Nanobody edits against the UPF0225 protein YchJ

A tyrosine on one helix of YchJ, from Nitrosophilus labii, marked this site, where the starting nanobody's CDR3 loop lay among aromatic side chains bordered by charged ones. All structures and binding effects here were computed, and only experiments could confirm them.

Target sequence, possibly a single domain: MAPDALTLMKSRYCAYATGKVHYIIKTTHPDNSDYTEDTKRWKEDIALFCKNTDFLKLTVLQFIDGKEEAYVTFSAILSSGELKEKSRFLKKDGKWLYVDGEFN

Starting nanobody: QVQLVESGGGLVQAGGSLRLSCAASGYTSSIRDMGWFRQAPGKEREGVAAMSLKTGRTLYADSVKGRFTISRDKGKNTVYLQMDSLKPEDTATYYCAARTLASFGRAFGQWGQGTQVTVSS

A model of the two together, with the target as the first chain:
């Protein structure tokens, strides 16, 4: 259980880099637009993404902490190119979960 | 797996127009966003335009706002980039990209082969 949204974001980055599919689903907020109760298909899609993507570098640019809502801005160098995102996190039942990224 | 194929590139005079197309095939039900990126020789790849297929929201690089328009065919997984008032600085290889379900963040993880756009003065 991550103590804050920054720790959660870093743990999800590592989970993608190492193919920890269950952890990725477990840490996704129900308000995420990709959220689905079809867990089998979701697991397969995550596994395929992890297989096809190398995770090369992560740089945290900003962390805006909060009691129930937080934001992390980062730059990730992937085999597909650079991703720069401001990610939104919400607390649900005492646990930080990833909601979505701002369209940059 | 998703496959992306670009078309519509070519040579055009400054001030002219081109329309790029990107056709998606394969596991297209997984696609959530589609976008256009470009790369000129000796430069880094940069985002040009993107669209959420769920909401229809669009995003443009400042350098192309008001000149380029991303759009899609209703009921198809084809997106277009209408490029108007073209400048020599728009010369680049243009790539179609897709963000699929379960991508890390909003990462574009699927890429086309690219189509060349050359704008002559």
């Amino acid at each position: 259980m991550a103590p804050d949204a920054l720790t959660l974001m870093k743990s999800r980055y590592c989970a993608y880099a190492t193919g920890k599919v269950h952890y990725i689903i477990k840490t996704t907020h129900p308000d995420n637009s990709d959220y689905t109760e079809d867990t089998k298909r979701w697991k397969e899609d995550i596994a395929l993404f992890c297989k096809n993507t190398d995770f090369l570098k992560l740089t945290v640019l900003q962390f805006i902490d909060g009691k129930e809502e937080a934001y992390v801005t980062f730059s990730a160098i992937l085999s597909s190119g650079e991703l720069k995102e401001k990610s939104r996190f919400l607390k649900k039942d005492g646990k930080w979960l990833y909601v979505d990224g701002e369209f940059n | 797996q998703v496959q992306l194929v670009e078309s519509g590139g070519g040579l055009v005079q400054a001030g002219g127009s081109l329309r790029l197309s990107c056709a998606a095939s394969g596991y297209t039900s997984s696609i959530r966003d589609m976008g256009w990126f470009r790369q000129a020789p000796g430069k880094e790849r940069e985002g040009v335009a993107a669209m959420s297929l769920k909401t229809g929201r669009t995003l443009y690089a400042d350098s192309v706002k008001g000149r380029f328009t991303i759009s899609r065919d209703k009921g198809k997984n084809t997106v277009y980039l209408q490029m108007d008032s073209l400048k020599p600085e728009d010369t680049a290889t243009y790539y179609c990209a897709a963000r699929t379900l379960a991508s890390f963040g909003r990462a574009f993880g699927q890429w086309g082969q690219g189509t060349q756009v050359t704008v002559s003065s």

Numbering runs sequentially along each chain, without an antibody scheme. At the start, the binder's A102 and S103 made backbone hydrogen bonds to that tyrosine, the target's Y16, and the binder's F104 packed against it. Every edit was to the binder, and each step was compared with the working design, the best up to that point.

1. S29R, in CDR1, left predicted affinity essentially unchanged. The serine had no steady partner, and the arginine only grazed the target's D38, forming no salt bridge. The starting sequence remained the working design.

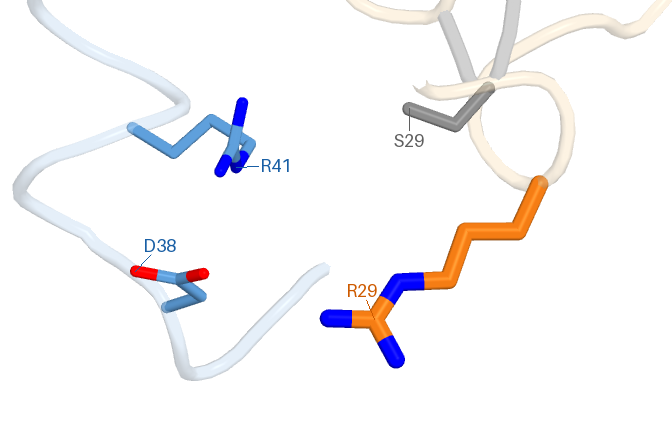
S29R beside target D38 and R41, with the old side chain gray, the new one orange and target residues blue. Dashes in these pictures mark polar contacts in a single prediction; the text goes by what most predictions agree on, which may be fewer bonds.

2. Y27N in CDR1 and S103D in CDR3 together underperformed by a wide margin in silico. Y27 had rested on the target's R41 and D45, while S103 had met its Y16 and F49. The variant could not be placed reliably. Losing a ring or putting a charge against an aromatic surface could each have been costly.

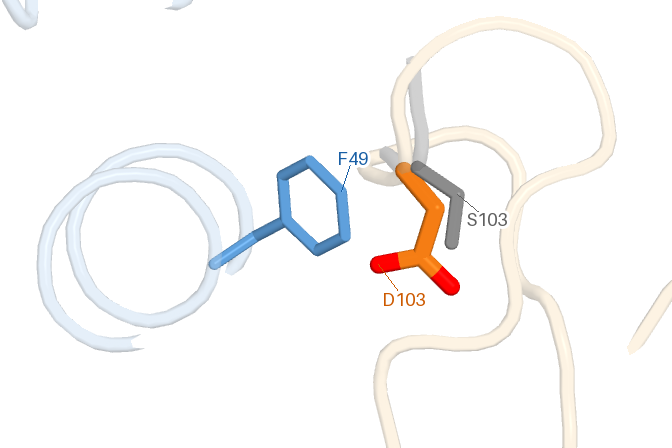
S103D with target F49.

3. F108L, in CDR3, was expected to reduce affinity sharply. The phenylalanine had only brushed the target's S80, yet the leucine variant had no dependable binding pose. So slight a contact does not explain the loss, though the ring may have supported the loop's shape.

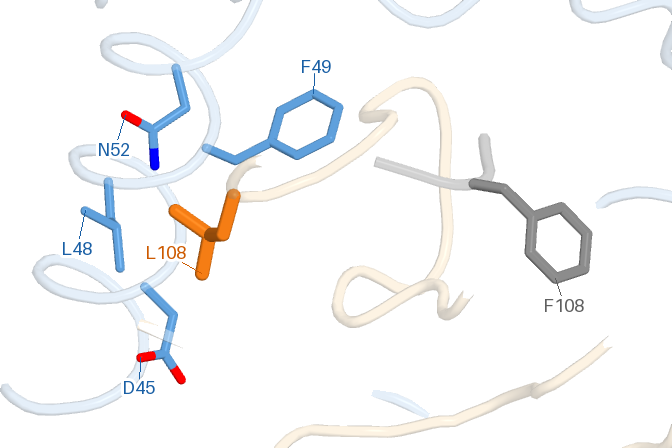
F108L, laid onto the earlier pose, near target D45, L48, F49 and N52.

4. G105E, in CDR3, was computed to be strongly favorable. Glycine had made only glancing contact with the target's E85 and Y98, whereas glutamate formed a salt bridge with its R12 and packed against F74 and Y98. The pose shifted, adding salt bridges from binder R32 to target D45 and from binder E44 to target K84. Glutamate probably suited this spot because its methylenes could lie against the rings while its carboxylate reached the arginine. This became the working design.

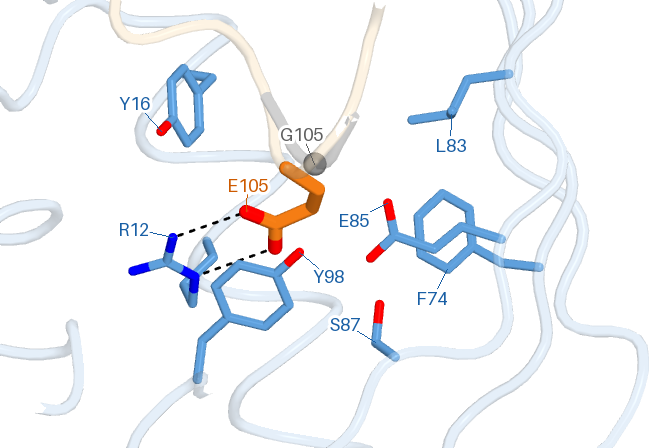
G105E among target R12, F74, E85 and Y98.

5. D33S, in CDR1, underperformed in silico. Neither the aspartate, in the shifted pose, nor the serine held a steady contact with the target. Elsewhere, binder R106 gained a salt bridge with target D34, and binder L101 lost touch with target D45. These changes gave no clear explanation, and D33 stayed.

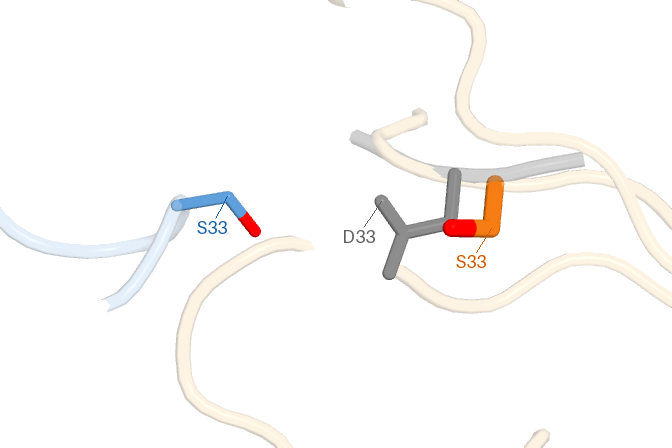
The binder's D33S near the target's S33.

6. L101F with E105G, both in CDR3, was expected to reduce affinity greatly. Leucine had packed on the target's D45, L48 and F49, while phenylalanine lay against D34, W42 and D45 in an altered pose. Glycine gave up the salt bridge to target R12, and those to D45 and K84 also disappeared. Undoing step 4 could account for much of the loss, so the phenylalanine's own effect remained unknown.

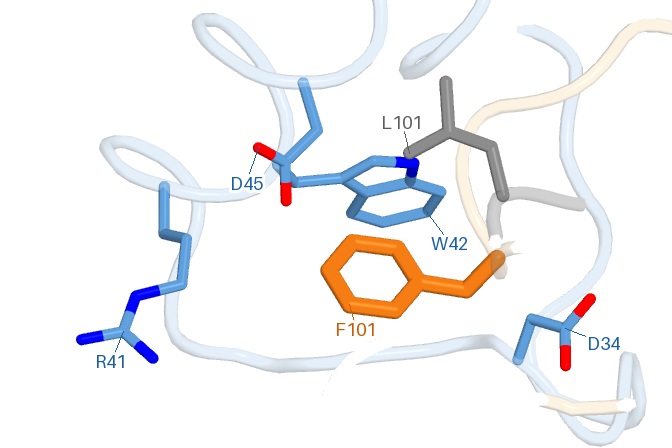
L101F near target D34, R41, W42 and D45, with the old binder laid onto the new pose.

7. Pairing S103W with E105G was computed to be highly unfavorable, and no reliable complex emerged. The small serine had fitted against the target's Y16 and F49, where tryptophan may have lacked room. The glutamate that reached target R12 was also gone, so bulk alone could not be blamed.

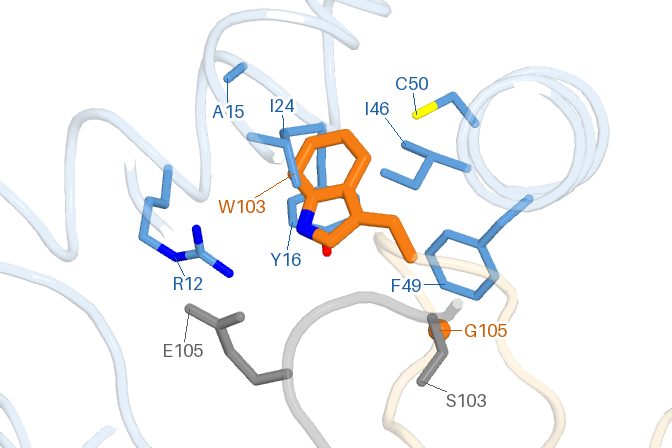
S103W and E105G, laid onto the earlier pose, near target R12, Y16, I46 and F49.

8. The CDR3 pair F104P and A107Y fell far short of the working design in silico. F104 had filled a pocket formed by the target's Y13, Y16, F49, F55, F74, A76 and L83, of which proline reached only Y16. Alanine had scarcely met the target's L78 and L83, while tyrosine packed on both and on F49, and hydrogen-bonded to S80. Emptying the pocket plausibly outweighed anything the tyrosine added.

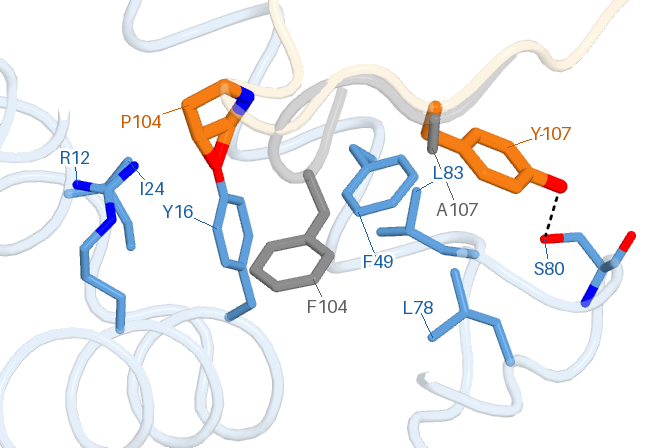
F104P and A107Y near target Y16, F49, L78, S80 and L83, with the old binder laid onto the new pose.

9. With R99S and L101Y in CDR3, affinity was expected to drop steeply. R99 had formed a salt bridge with the target's D34, and L101 had covered its D45, L48 and F49. The variant had no trustworthy pose, leaving it open whether the missing charge or the larger, more polar ring mattered more.

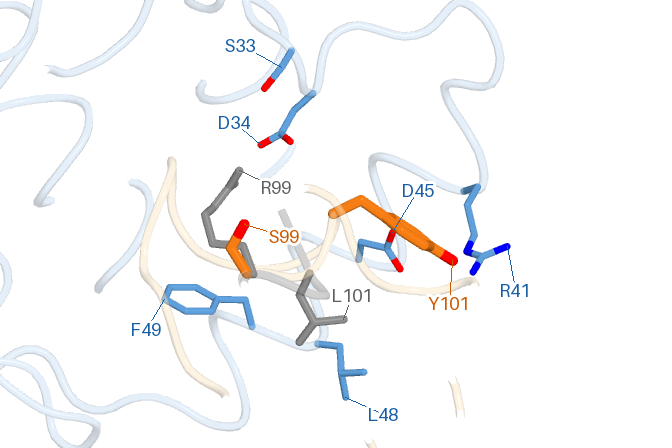
R99S and L101Y, laid onto the earlier pose, near target D34, D45, L48 and F49.

10. K54N in CDR2, combined with E105V, underperformed severely in silico. K54 had hydrogen-bonded to the backbone of the target's Y35, and E105 had paired with its R12. Asparagine has less reach than lysine, and valine cannot form a salt bridge. Either change might explain why the pose became uncertain.

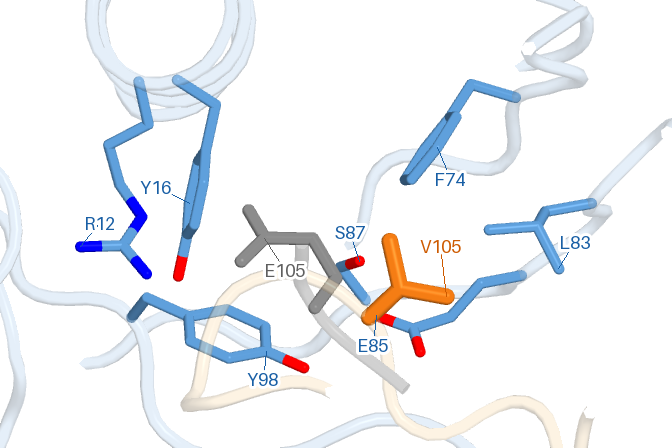
E105V among target R12, F74, E85 and Y98.

11. F104I alone was computed to be very unfavorable. The phenylalanine had nestled among the target's Y13, Y16, F49, F55 and F74, and with isoleucine no pose could be assigned with confidence. Since both residues are hydrophobic, the pocket appeared to need the size or flat shape of the ring.

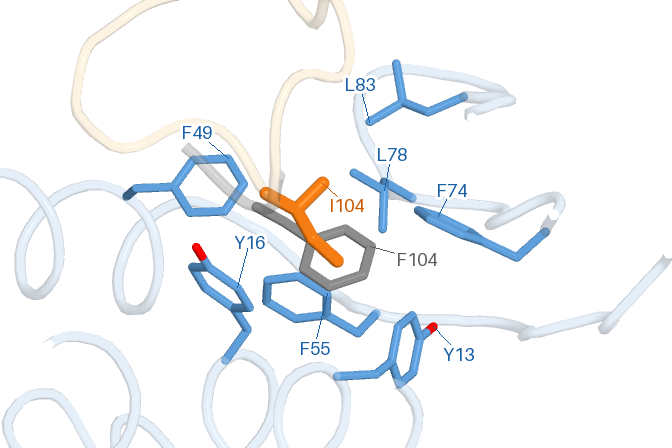
F104I among target Y13, Y16, F49, F55 and F74.

12. F104V was expected to reduce affinity heavily and also gave no credible pose. Valine, smaller than isoleucine and likewise branched near the backbone, presumably could not fill the target's aromatic pocket. The design from step 4 stayed in place.

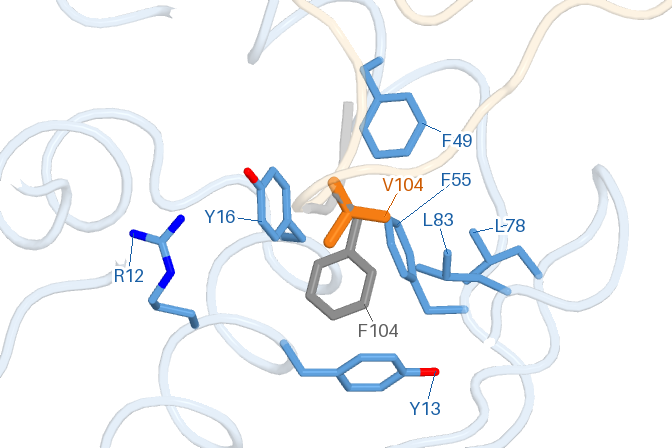
F104V among target Y13, Y16, F49 and F55.

13. R106L and A107Y, neighbors in CDR3, together outperformed the working design in silico. Leucine kept the arginine's backbone hydrogen bond to the target's E85 and its packing on E85 and G101, so the positive charge seemed dispensable. Where alanine had hardly reached the target, tyrosine packed on F49, L78 and the stretch from S80 to L83, with hydrogen bonds to S80 and the backbone of G81. Binder T55 also gained a hydrogen bond to target S33, though binder S103 lost its bond to target Y16. The tyrosine's broad contact, this time with F104 intact, was a plausible source of the gain, but neither edit was tested alone. Both were carried forward.

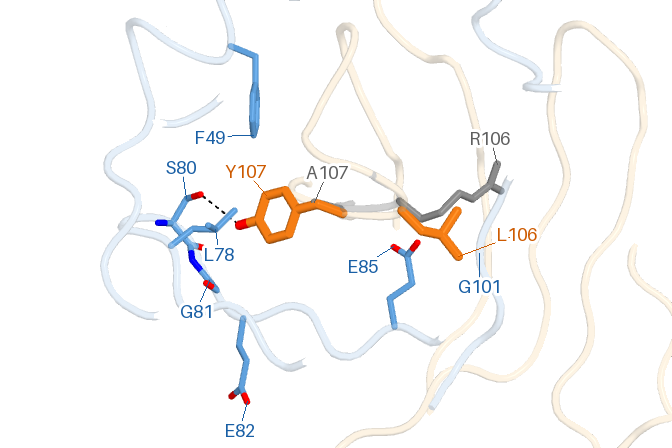
R106L and A107Y with target F49, L78, S80, G81, E85 and G101.

14. F104I, tried on the new working design, was computed to be markedly unfavorable. Here the complex could be modelled: isoleucine still touched the target's Y16, F49 and L83, but no longer Y13, F55 or F74. This supported the inference that a smaller side chain left part of the pocket empty, even with Y107 nearby.

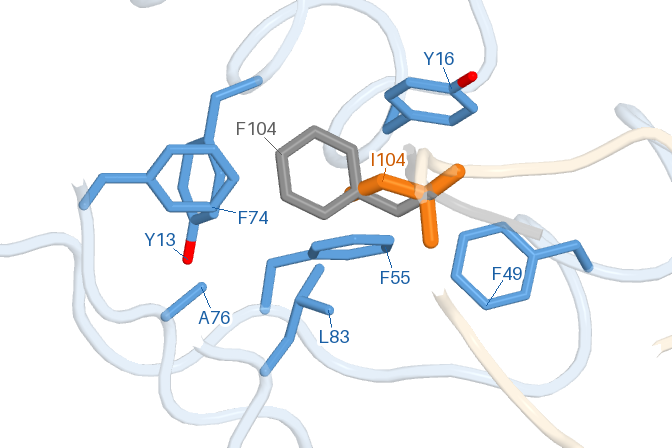
F104I with target Y13, Y16, F49, F55, F74 and L83.

15. R57N in CDR2, together with L106K, was expected to reduce affinity. R57 had formed a salt bridge with the target's D100 and a hydrogen bond to the backbone of D31, despite lying near the like-charged R88. Asparagine made no lasting contact. Lysine at binder position 106 kept the backbone bond to target E85 and added a hydrogen bond to S33, but left G101. The lost CDR2 contacts offered one explanation, although the lysine may have shared the cost.

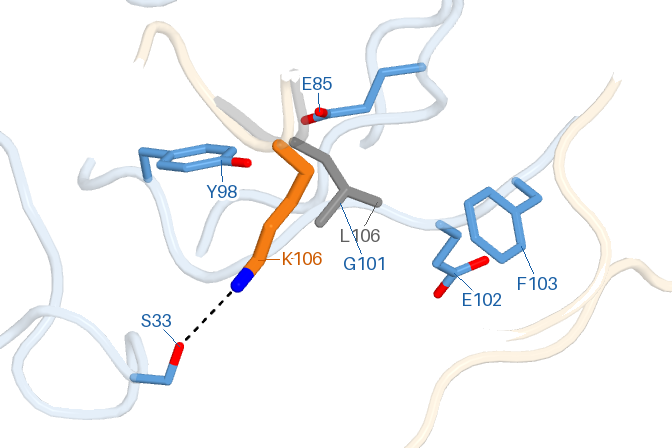
L106K with target S33, E85, Y98 and G101.

16. R32T in CDR1 and Y107R underperformed substantially in silico. R32 had bridged the target's D34 and D45, whereas threonine merely skimmed S33 and D34. Arginine at binder position 107 retained contact with target F49 and a hydrogen bond to S80, but lost the tyrosine's packing on L78 and G81 through L83. Charge pairing and surface coverage were lost together, so their shares could not be separated.

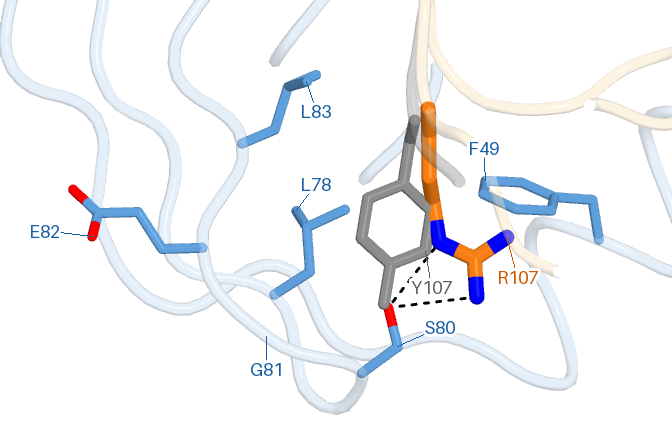
Y107R with target F49, L78, S80, G81 and L83.

17. L101I was computed to be unfavorable. Leucine had lain on the target's D45, L48 and F49, while isoleucine contacted D34 and D45, away from the hydrophobic pair. Binder R32 also lost its salt bridge to target D45. The two side chains are isomers, so the position of the branch probably made the difference. Leucine was kept.

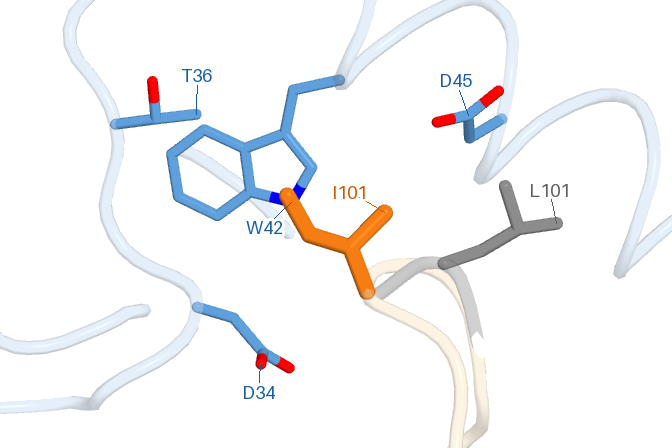
L101I near target D34, T36, W42 and D45, with the old binder laid onto the new pose.

18. S103G with L106F was expected to reduce affinity considerably. Glycine lost the serine's packing on the target's F49, although its backbone bonded to Y16. Phenylalanine kept the leucine's contacts and added packing on target F103 and a backbone hydrogen bond to Y98. Meanwhile, binder K54 and T55 lost their hydrogen bonds to target S33. A more flexible loop or a displaced CDR2 may have offset the new contacts, and neither edit was adopted.

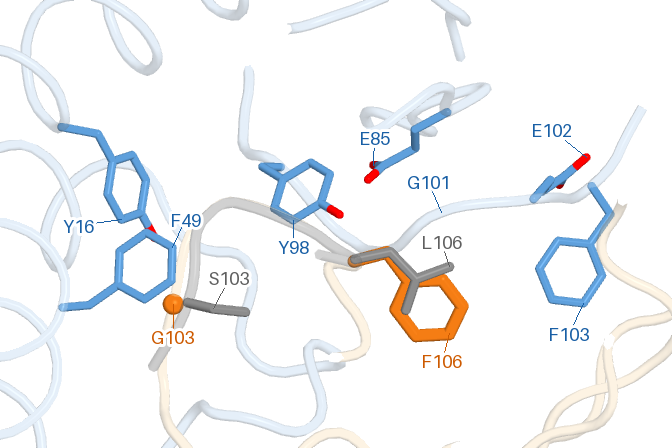
S103G and L106F with target Y16, F49, E85, Y98 and F103.

The best design overall came from step 13 and carried G105E, R106L and A107Y. It far outperformed the starting nanobody in silico, and its interface was predicted with confidence.

Final nanobody: QVQLVESGGGLVQAGGSLRLSCAASGYTSSIRDMGWFRQAPGKEREGVAAMSLKTGRTLYADSVKGRFTISRDKGKNTVYLQMDSLKPEDTATYYCAARTLASFELYFGQWGQGTQVTVSS

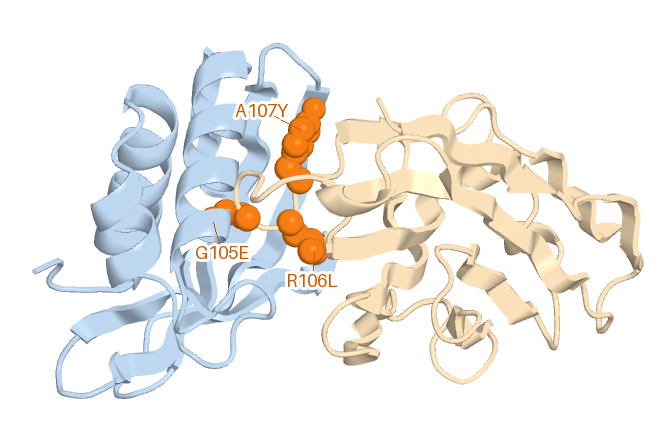
The final complex, with the target pale blue, the binder pale orange and the side chains that differ from the start as orange spheres.

The predictions favored a CDR3 anchored by phenylalanine at binder position 104, filling the target's pocket of Y13, Y16, F49, F55, F74 and L83. Beside it they favored glutamate at 105 to pair with target R12, the one gain traced to a single edit. Leucine at 106 and tyrosine at 107 were favored as a pair, the former with its backbone bonded to target E85 and the latter spread over F49 and the L78 to L83 turn. Leucine at 101 suited the target's L48 and F49, and a small serine at 103 sat against F49. Around this core, the preferred designs kept binder R32, R99 and R57 facing the target's acidic D34, D45 and D100, and K54 bonded to the backbone of its S33 and Y35, though these residues and S103 were changed only in combinations.

The predictions argued against smaller aliphatic residues at binder position 104, glycine at 105 and isoleucine at 101. They also argued against treating residues with little target contact as free to change, since both F108L and D33S were computed to be unfavorable.